The binder covers a surface of its target that is made mostly of loops and is rich in arginine and lysine, with a phenylalanine among its polar residues. The target is a DUF2141 domain-containing protein from Pseudomonas sp. TTU2014-080ASC, and the sequence used here may be a single domain of it.

Target sequence: MGRQSYAGDVLVTVEGIQATATLYGALVNSTSGDWAQPALQVSRNEGETLHFADVPAGEYAIQVFQDLNGNAELDQSRRGVPLEPVGFSGNPSLFNGKPSADKARFEHGSADTQVSIRLRQPKKRN

The design is a 93-residue minibinder that meets this surface mainly with side chains from its β-strands.

Starting sequence: QKLSDNMIIVDYQPLKDGLFQMEIEKIKENGEYYLYGVELYKKNGKRYLEISSAKWSDEENEYLPEPLSVIFEIPESEDSKIMDIALDFIKKQ

Predicted structure:
């Protein structure tokens, strides 16, 4: 028998991708309430998935964005409105802007957790 | 999906258990653009329909949230009326 891990992985599937670009994800502790805290892990992929390894059991939140201009940063307006595709665990409403981390909270036990996150495109009038 | 001459669904996301998030763009008679968020969600075992609004700003080139936020409790017996409630409210704005 191989060595058993007491911390499972968090595996993210990102839906709603409309253009090819790098995905970035940040895993944070959901109890802080704000995304400004340092991420516990950062994940990056050129495809449609993100992977956070060996995450201890707890409550977390995930922010994902697609870096369309290649600067590796979430571009935002001066009022903090995302200018690139963005998504959050739990798929909370983004109508009033970026949700607090507690609105994106999910539970993670000792086994692997699957999270589906839908990217939301920046909103423009027609 | 065009709903009327001046209203169009610009985003719709179905969620579990018949819940959803939807956004409707409305152009008022004065030419101003508004975006309405319509969300059916569950909290403490009850279902709520929440409608929020944002107004397009040419200066900022983005929709700016407004303080409008109305919430309707939706019993399951009223499932067939959810869209009518939302659209009737938005039409009056």
């Amino acid at each position: 028998m191989g060595r058993q891990s007491y911390a499972g992985d968090v595996l993210v599937t990102v839906e709603g991708i409309q253009a090819t670009a790098t995905l970035y994800g940040a895993l944070v502790n959901s109890t802080s309430g704000d995304w400004a805290q340092p991420a516990l892990q950062v994940s990056r992929n050129e495809g449609e998935t993100l992977h956070f390894a060996d995450v201890p059991a707890g409550e977390y939140a995930i922010q994902v964005f697609q870096d369309l201009n290649g600067n590796a940063e979430l571009d935002q307006s001066r009022r903090g409105v995302p200018l690139e595709p963005v998504g959050f665990s739990g798929n909370p409403s983004l109508f009033n802007g970026k949700p607090s981390a507690d609105k994106a909270r999910f539970e993670h036990g000792s086994a692997d957790t699957q999270v589906s996150i839908r990217l939301r495109q920046p909103k423009k009038r027609n | 999906q065009k709903l009327s001459d001046n209203m169009i669904i610009v985003d719709y996301q179905p969620l579990k258990d018949g819940l959803f998030q939807m956004e409707i763009e409305k152009i008022k008679e004065n030419g101003e653009y508004y975006l309405y968020g319509v969300e059916l969600y569950k909290k403490n075992g009850k279902r709520y329909l929440e409608i929020s609004s944002a107004k397009w700003s040419d200066e900022e080139n983005e929709y700016l949230p407004e303080p409008l936020s109305v919430i309707f409790e939706i019993p399951e017996s009223e499932d067939s009326k959810i869209m009518d409630i939302a659209l009737d409210f938005i039409k009056k704005q």

Every structure and every effect on binding described here comes from computed models of the complex, and none is measured. Each mutant is made from the best design so far, called the parent, and is compared with it. Replacements are always in the binder.

## Mutant 1: E62W

Predicted affinity after E62W stands far below that of the parent. In the starting design, E62 on strand 6 forms a hydrogen bond with target S77. With tryptophan there, the model cannot place the binder reliably, so there are no new contacts to read. A bulky, uncharged ring may be a poor substitute for a carboxylate beside this arginine-bearing loop.

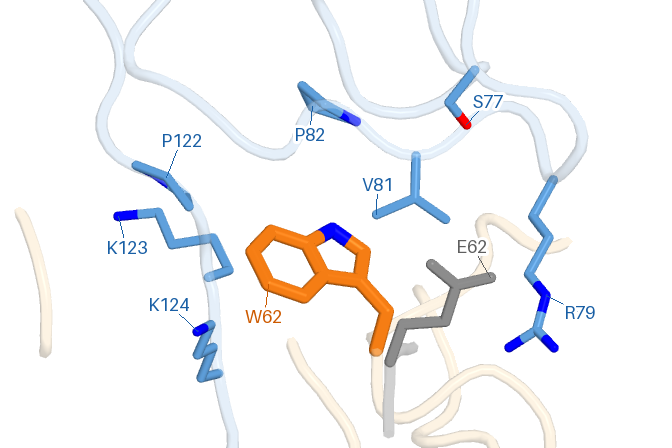
E62W beside target S77, R79 and V81, with the old side chain in gray, the new one in orange and target residues in blue. In every panel, a dashed line is a polar contact in that particular model; a bond that most other predictions lack is treated as absent in the text.

## Mutant 2: E62K

According to the prediction, the E62K mutant binds the target far worse than the parent. Again no dependable arrangement of the complex emerges. Lysine is flexible and polar, but it brings a positive charge near target R79. Both replacements at this position remove the carboxylate that bonds to target S77, which suggests that the acidic group itself matters.

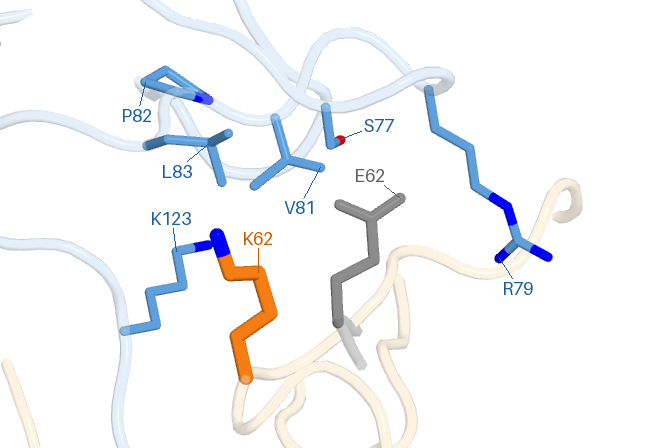
E62K with target S77, R79, V81 and K123.

## Mutant 3: W56Q

Here W56Q is examined, and modelled binding is greatly diminished by it. W56, on strand 5, lies against target K124 and R125, whereas the glutamine mutant has no trustworthy docked structure. An indole offers a broad face to the long side chains of lysine and arginine, and glutamine is probably too small and polar to stand in for it.

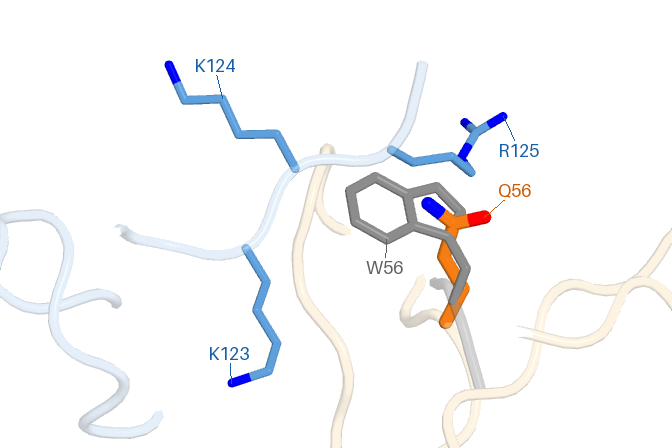
W56Q next to target K123, K124 and R125.

## Mutant 4: E39Q

Following E39Q, predicted binding is essentially unaltered. Position 39, on strand 4, only grazes target S93, whether it holds the acid or the amide. This negative charge, which has no basic partner on the target, appears dispensable. The starting design remains the parent.

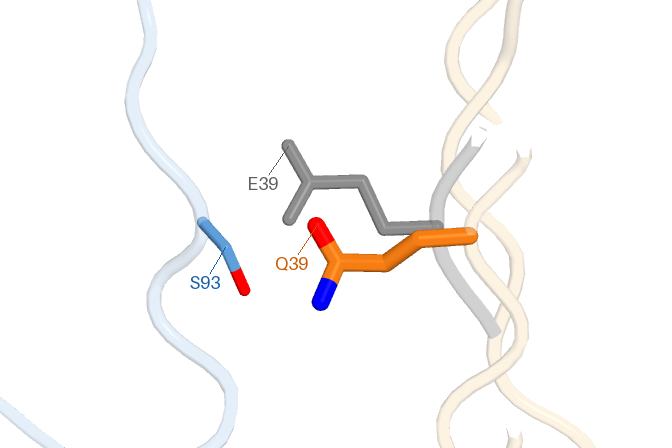
E39Q near target S93.

## Mutant 5: Y12L and A54S

Computed affinity after Y12L and A54S stands about level with that of the parent. On strand 2, tyrosine and leucine at position 12 both make only marginal contact with target R118. On strand 5, A54 rests against target F95, and the more polar serine hardly engages that ring.

Elsewhere, binder Q13 gains packing and a hydrogen bond with target R120, and binder Y33 meets target N126. Gains and losses may cancel, but the two replacements cannot be judged separately here. Neither is kept.

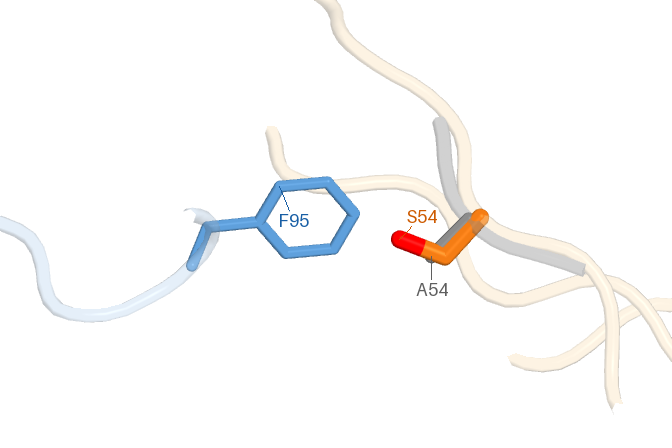
A54S beside target F95.

## Mutant 6: E39R

The prediction has the E39R mutant binding much as the parent does. Glutamate's glancing contact with target S93 goes, and arginine finds no lasting partner. Binder Q21 and E25 lose hydrogen bonds to target R120 and the N126 backbone, respectively, and binder E23 stops packing against target K123, while binder Q13 gains contact with target N91. Since both removing and reversing its charge are tolerated, position 39 seems peripheral. The parent is retained.

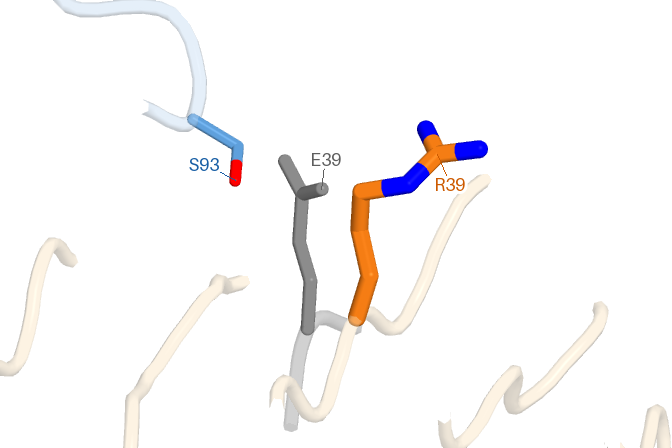
E39R near target S93.

## Mutant 7: S52K

The replacement here is S52K, and predicted binding is enhanced by it. Serine and lysine at this strand 5 position both contact target F95. Lysine's long hydrocarbon stem could cover more of the ring, and its charged tip could interact favorably with the aromatic face, though both ideas are inferences.

Binder Q13 and Y33 gain packing against target N91 and N126, respectively. Binder E23 loses its packing against target K123, and binder N61 its backbone hydrogen bond to target K124. The S52K mutant becomes the parent.

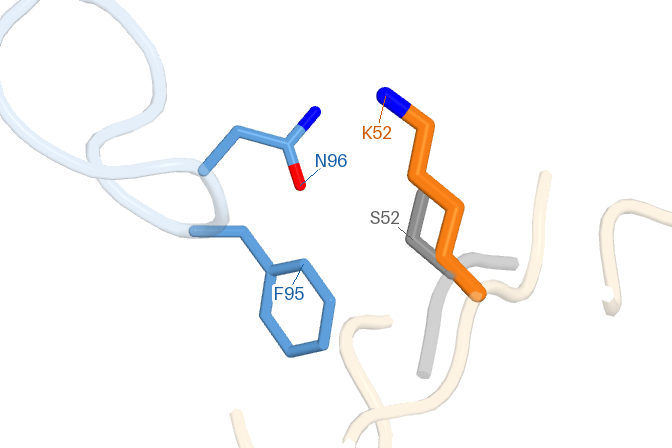
S52K with target F95 and N96.

## Mutant 8: P65H

Following P65H, modelled binding is reduced. P65, on strand 6, just brushes target N96. Histidine lies against target F95 and N96, forming hydrogen bonds with N96 and the F95 backbone.

The rest of the interface shifts as well. Binder Q21 trades its hydrogen bonds to target R120 and the N91 backbone for a bond to the S93 backbone, and binder E25 leaves target R125. Binder D11 gains a salt bridge with target R118, and binder E23 a bond to the target F95 backbone. The new contacts may not repay the lost ones, or proline's rigidity may be useful. P65 stays.

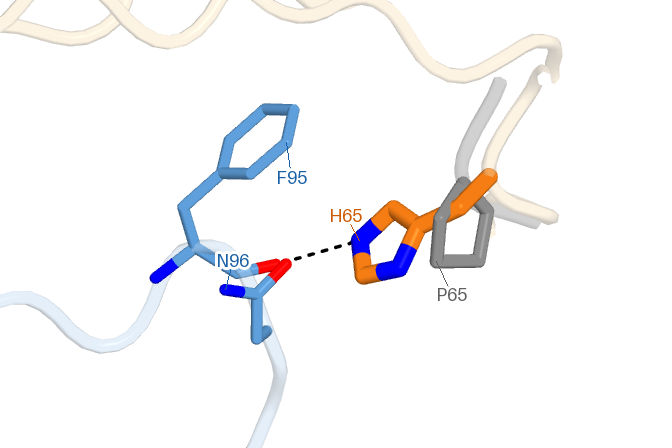
P65H alongside target F95 and N96.

## Mutant 9: Q13E

Expected affinity after Q13E falls below that of the parent. Q13, on strand 2, nestles against target N91, R118 and R120 and forms a hydrogen bond with R118. Glutamate makes a salt bridge with R118 but gives up that packing, and binder Q21 again loses its bonds to target R120 and the N91 backbone.

Binder E23 and N61 recover their earlier contacts with target K123 and K124, apparently without making up the difference. Even on a basic surface, an added acid can cost more than it brings.

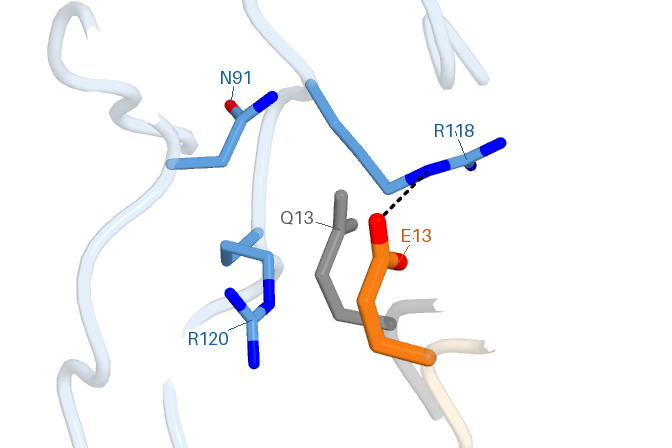
Q13E among target N91, R118 and R120.

## Mutant 10: Y33L and E60Q

According to the model, the mutant with Y33L and E60Q binds far worse than the parent. E60, in a binder loop, forms salt bridges with target R78 and R79, while neutral glutamine holds no consistent contact. Y33, on strand 4, spans target R125 and N126, but leucine reaches only R125. Binder E25 also loses its packing against those residues and its bond to the N126 backbone.

The broken salt bridges are a plausible cause, but so is the looser hold on the end of the target chain, and neither replacement is tested alone. Both are discarded.

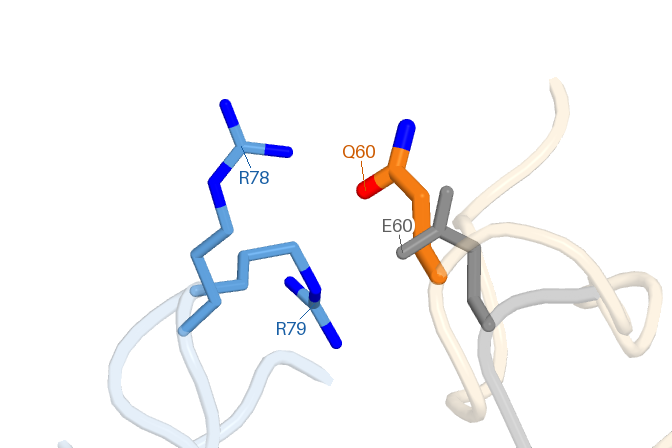
E60Q facing target R78 and R79.

## Mutant 11: E25Q

Here E25Q is examined, and computed binding is largely unaffected. On strand 3, E25 contacts target R125 and N126, with hydrogen bonds to N126 that include its backbone. Glutamine keeps the backbone bond and the packing against N126, which may be all this position needs. Binder Y33 and Y63 lose contact with target N126 and R125, respectively, while binder D11 settles against target R120. The parent does not change.

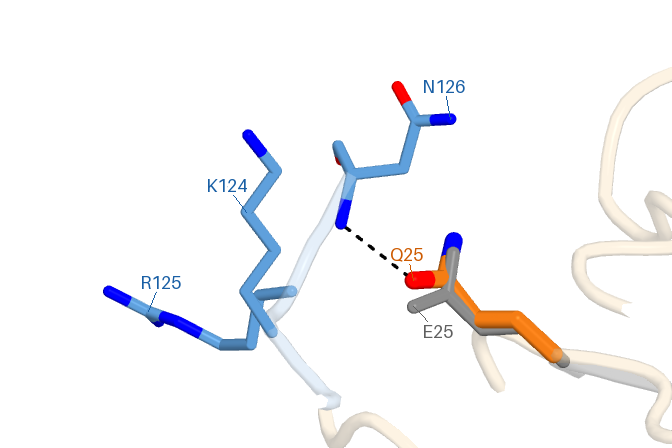
E25Q with target K124, R125 and N126.

## Mutant 12: Y12F

Following Y12F, predicted binding stays about the same. Y12 scarcely meets target R118, and F12 forms a hydrogen bond to it through the binder's backbone. Such a bond needs no particular side chain, and the tyrosine hydroxyl seems to contribute little. The replacement is not carried forward.

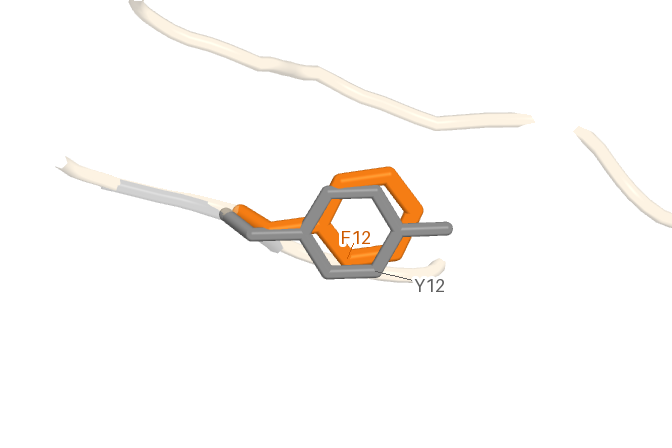
Y12F, with no target residue close enough to be drawn.

## Mutant 13: D11E and E23L

Modelled affinity after D11E and E23L stands below that of the parent. On strand 2, the longer E11 preserves the salt bridge to target R120 and adds packing against it. On strand 3, L23 still contacts target F95 but exchanges a salt bridge with target K123 for simple packing. Binder Y63 also meets K123, and binder N61 regains its backbone bond to target K124.

Losing the charge pair with K123 is a reasonable explanation, although a cost from D11E cannot be excluded. Neither is adopted.

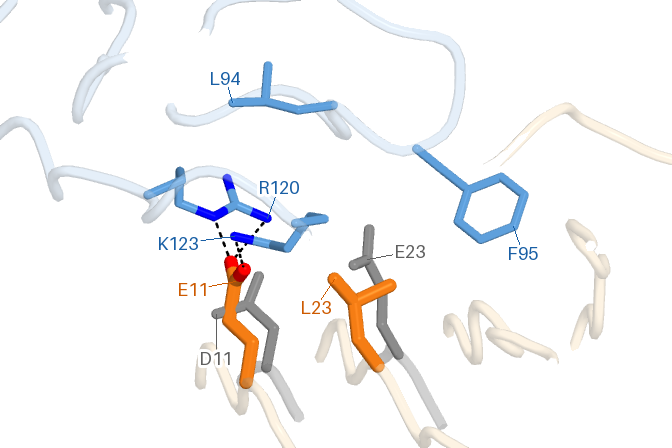
E23L and D11E with target L94, F95, R120 and K123.

## Mutant 14: Q21N and E25Q

According to the prediction, the mutant carrying Q21N and E25Q binds better than the parent. N21, on strand 3, does what Q21 does: it lies against target S93 and forms hydrogen bonds with target R120 and the N91 backbone. Q25 again keeps its packing and backbone bond with target N126 while releasing R125.

Because E25Q alone makes little difference in the same parent, the gain probably comes from Q21N, by itself or in combination. A shorter amide may make the same bonds with less flexibility to surrender. Both replacements join S52K in the new parent.

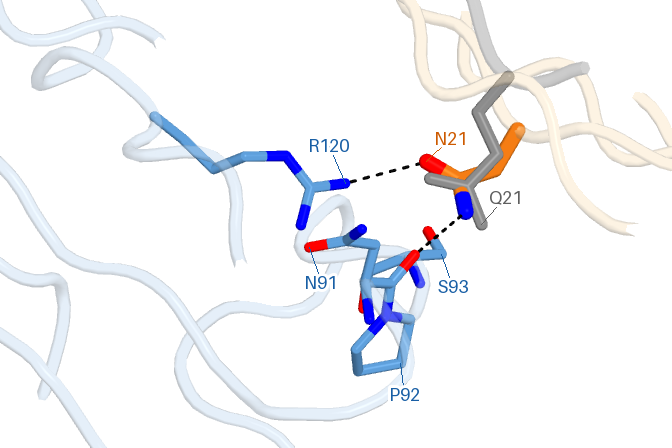
Q21N beside target N91, P92, S93 and R120.

## Mutant 15: Q13N

This mutant carries Q13N, which enhances predicted binding. In the current parent, Q13 contacts target N91, R118 and R120 without a hydrogen bond. Asparagine stays against N91 and R120 and forms a hydrogen bond with R118. The shorter side chain may fit this space more easily, though the contacts do not establish that the bond causes the gain. Q13N passes into the parent.

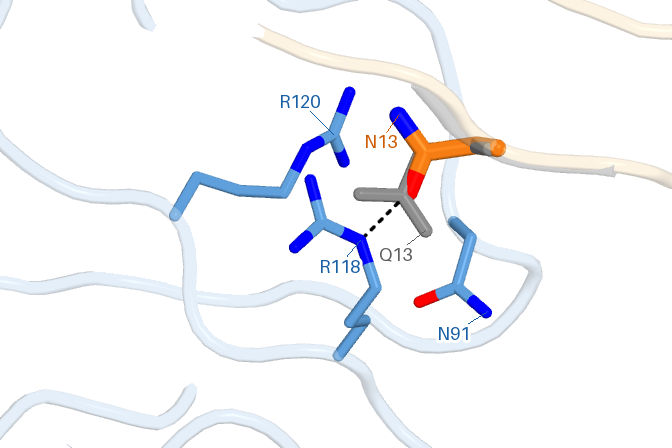
Q13N among target N91, R118 and R120.

## Mutant 16: N13A

Following N13A, computed binding is practically unaltered. Alanine cannot make asparagine's hydrogen bond to target R118, and it only skims N91, R118 and R120. Packing against target R79 passes from binder E60 to E62.

The contacts do not explain why so little is lost. One reading is that compactness counts for more than bonding at position 13, which would fit the poorer showing of both glutamine and glutamate. N13 is retained.

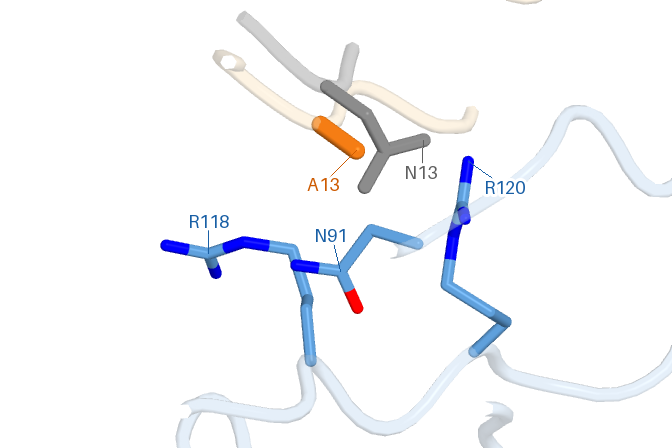
N13A with target N91, R118 and R120.

## Mutant 17: Y12D

Predicted affinity after Y12D is roughly level with that of the parent. Where tyrosine has only a faint contact with target R118, aspartate forms a backbone hydrogen bond but no salt bridge. Binder N13 loses its packing against target N91. As with leucine and phenylalanine, the result suggests that this side chain has little part in the interface. The parent keeps Y12.

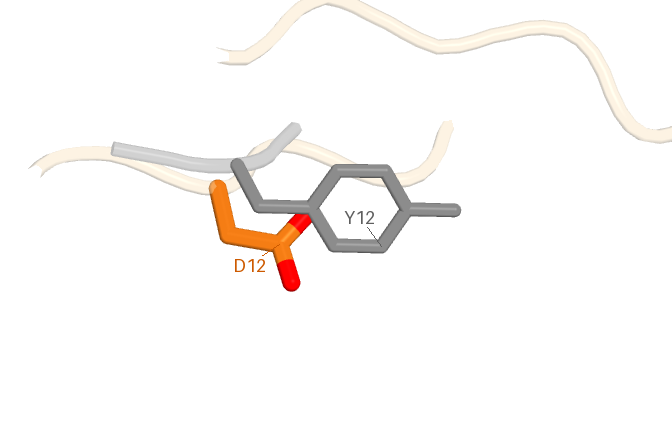
Y12D, with no target residue near enough to appear.

## The resulting design

The best design overall is mutant 15, which carries Q13N, Q21N, E25Q and S52K. It is predicted to bind far better than the starting design, and its interface is modelled with confidence.

Final sequence: QKLSDNMIIVDYNPLKDGLFNMEIQKIKENGEYYLYGVELYKKNGKRYLEIKSAKWSDEENEYLPEPLSVIFEIPESEDSKIMDIALDFIKKQ

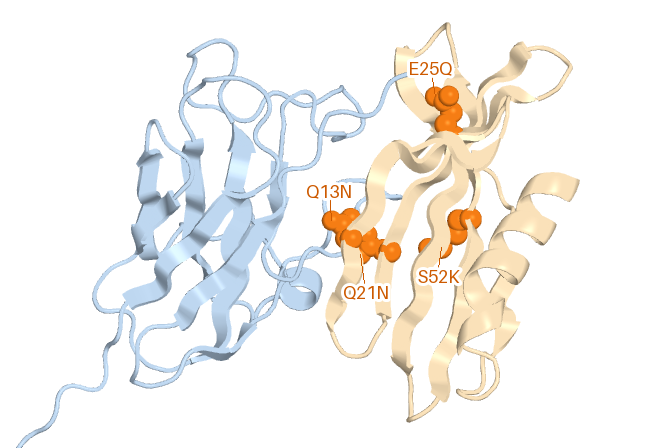
The whole final complex, with the target in pale blue, the binder in pale orange and the side chains that differ from the start as orange spheres.

## What this target wants

The predictions favor acidic side chains placed directly opposite the target's basic ones. In the final model, binder E60 pairs with target R78 and R79, and binder E62 with R79 while also bonding to S77. Binder D11, E23 and D58 pair with target R120, K123 and R125, respectively. The evidence is strongest for E62, since D11, E23 and E60 change only in double mutants and D58 is never varied.

They also favor broad or long side chains for packing. Binder W56 covers target K124 and R125, with binder Y33 also against R125, while binder L35, K52 and A54 gather around target F95. Near target N91 and R120, compact residues fare best: asparagine at binder position 21, tested together with Q25, and asparagine or alanine at 13. Binder positions 12 and 39 tolerate varied chemistry, and 25 accepts an acid or an amide.

The models argue against tryptophan or lysine at 62, glutamine at 56, histidine at 65 and glutamate at 13, and against the pairs Y33L with E60Q and D11E with E23L. Across this surface, they favor refining the fit while preserving the existing salt bridges and the hydrogen bonds from position 21.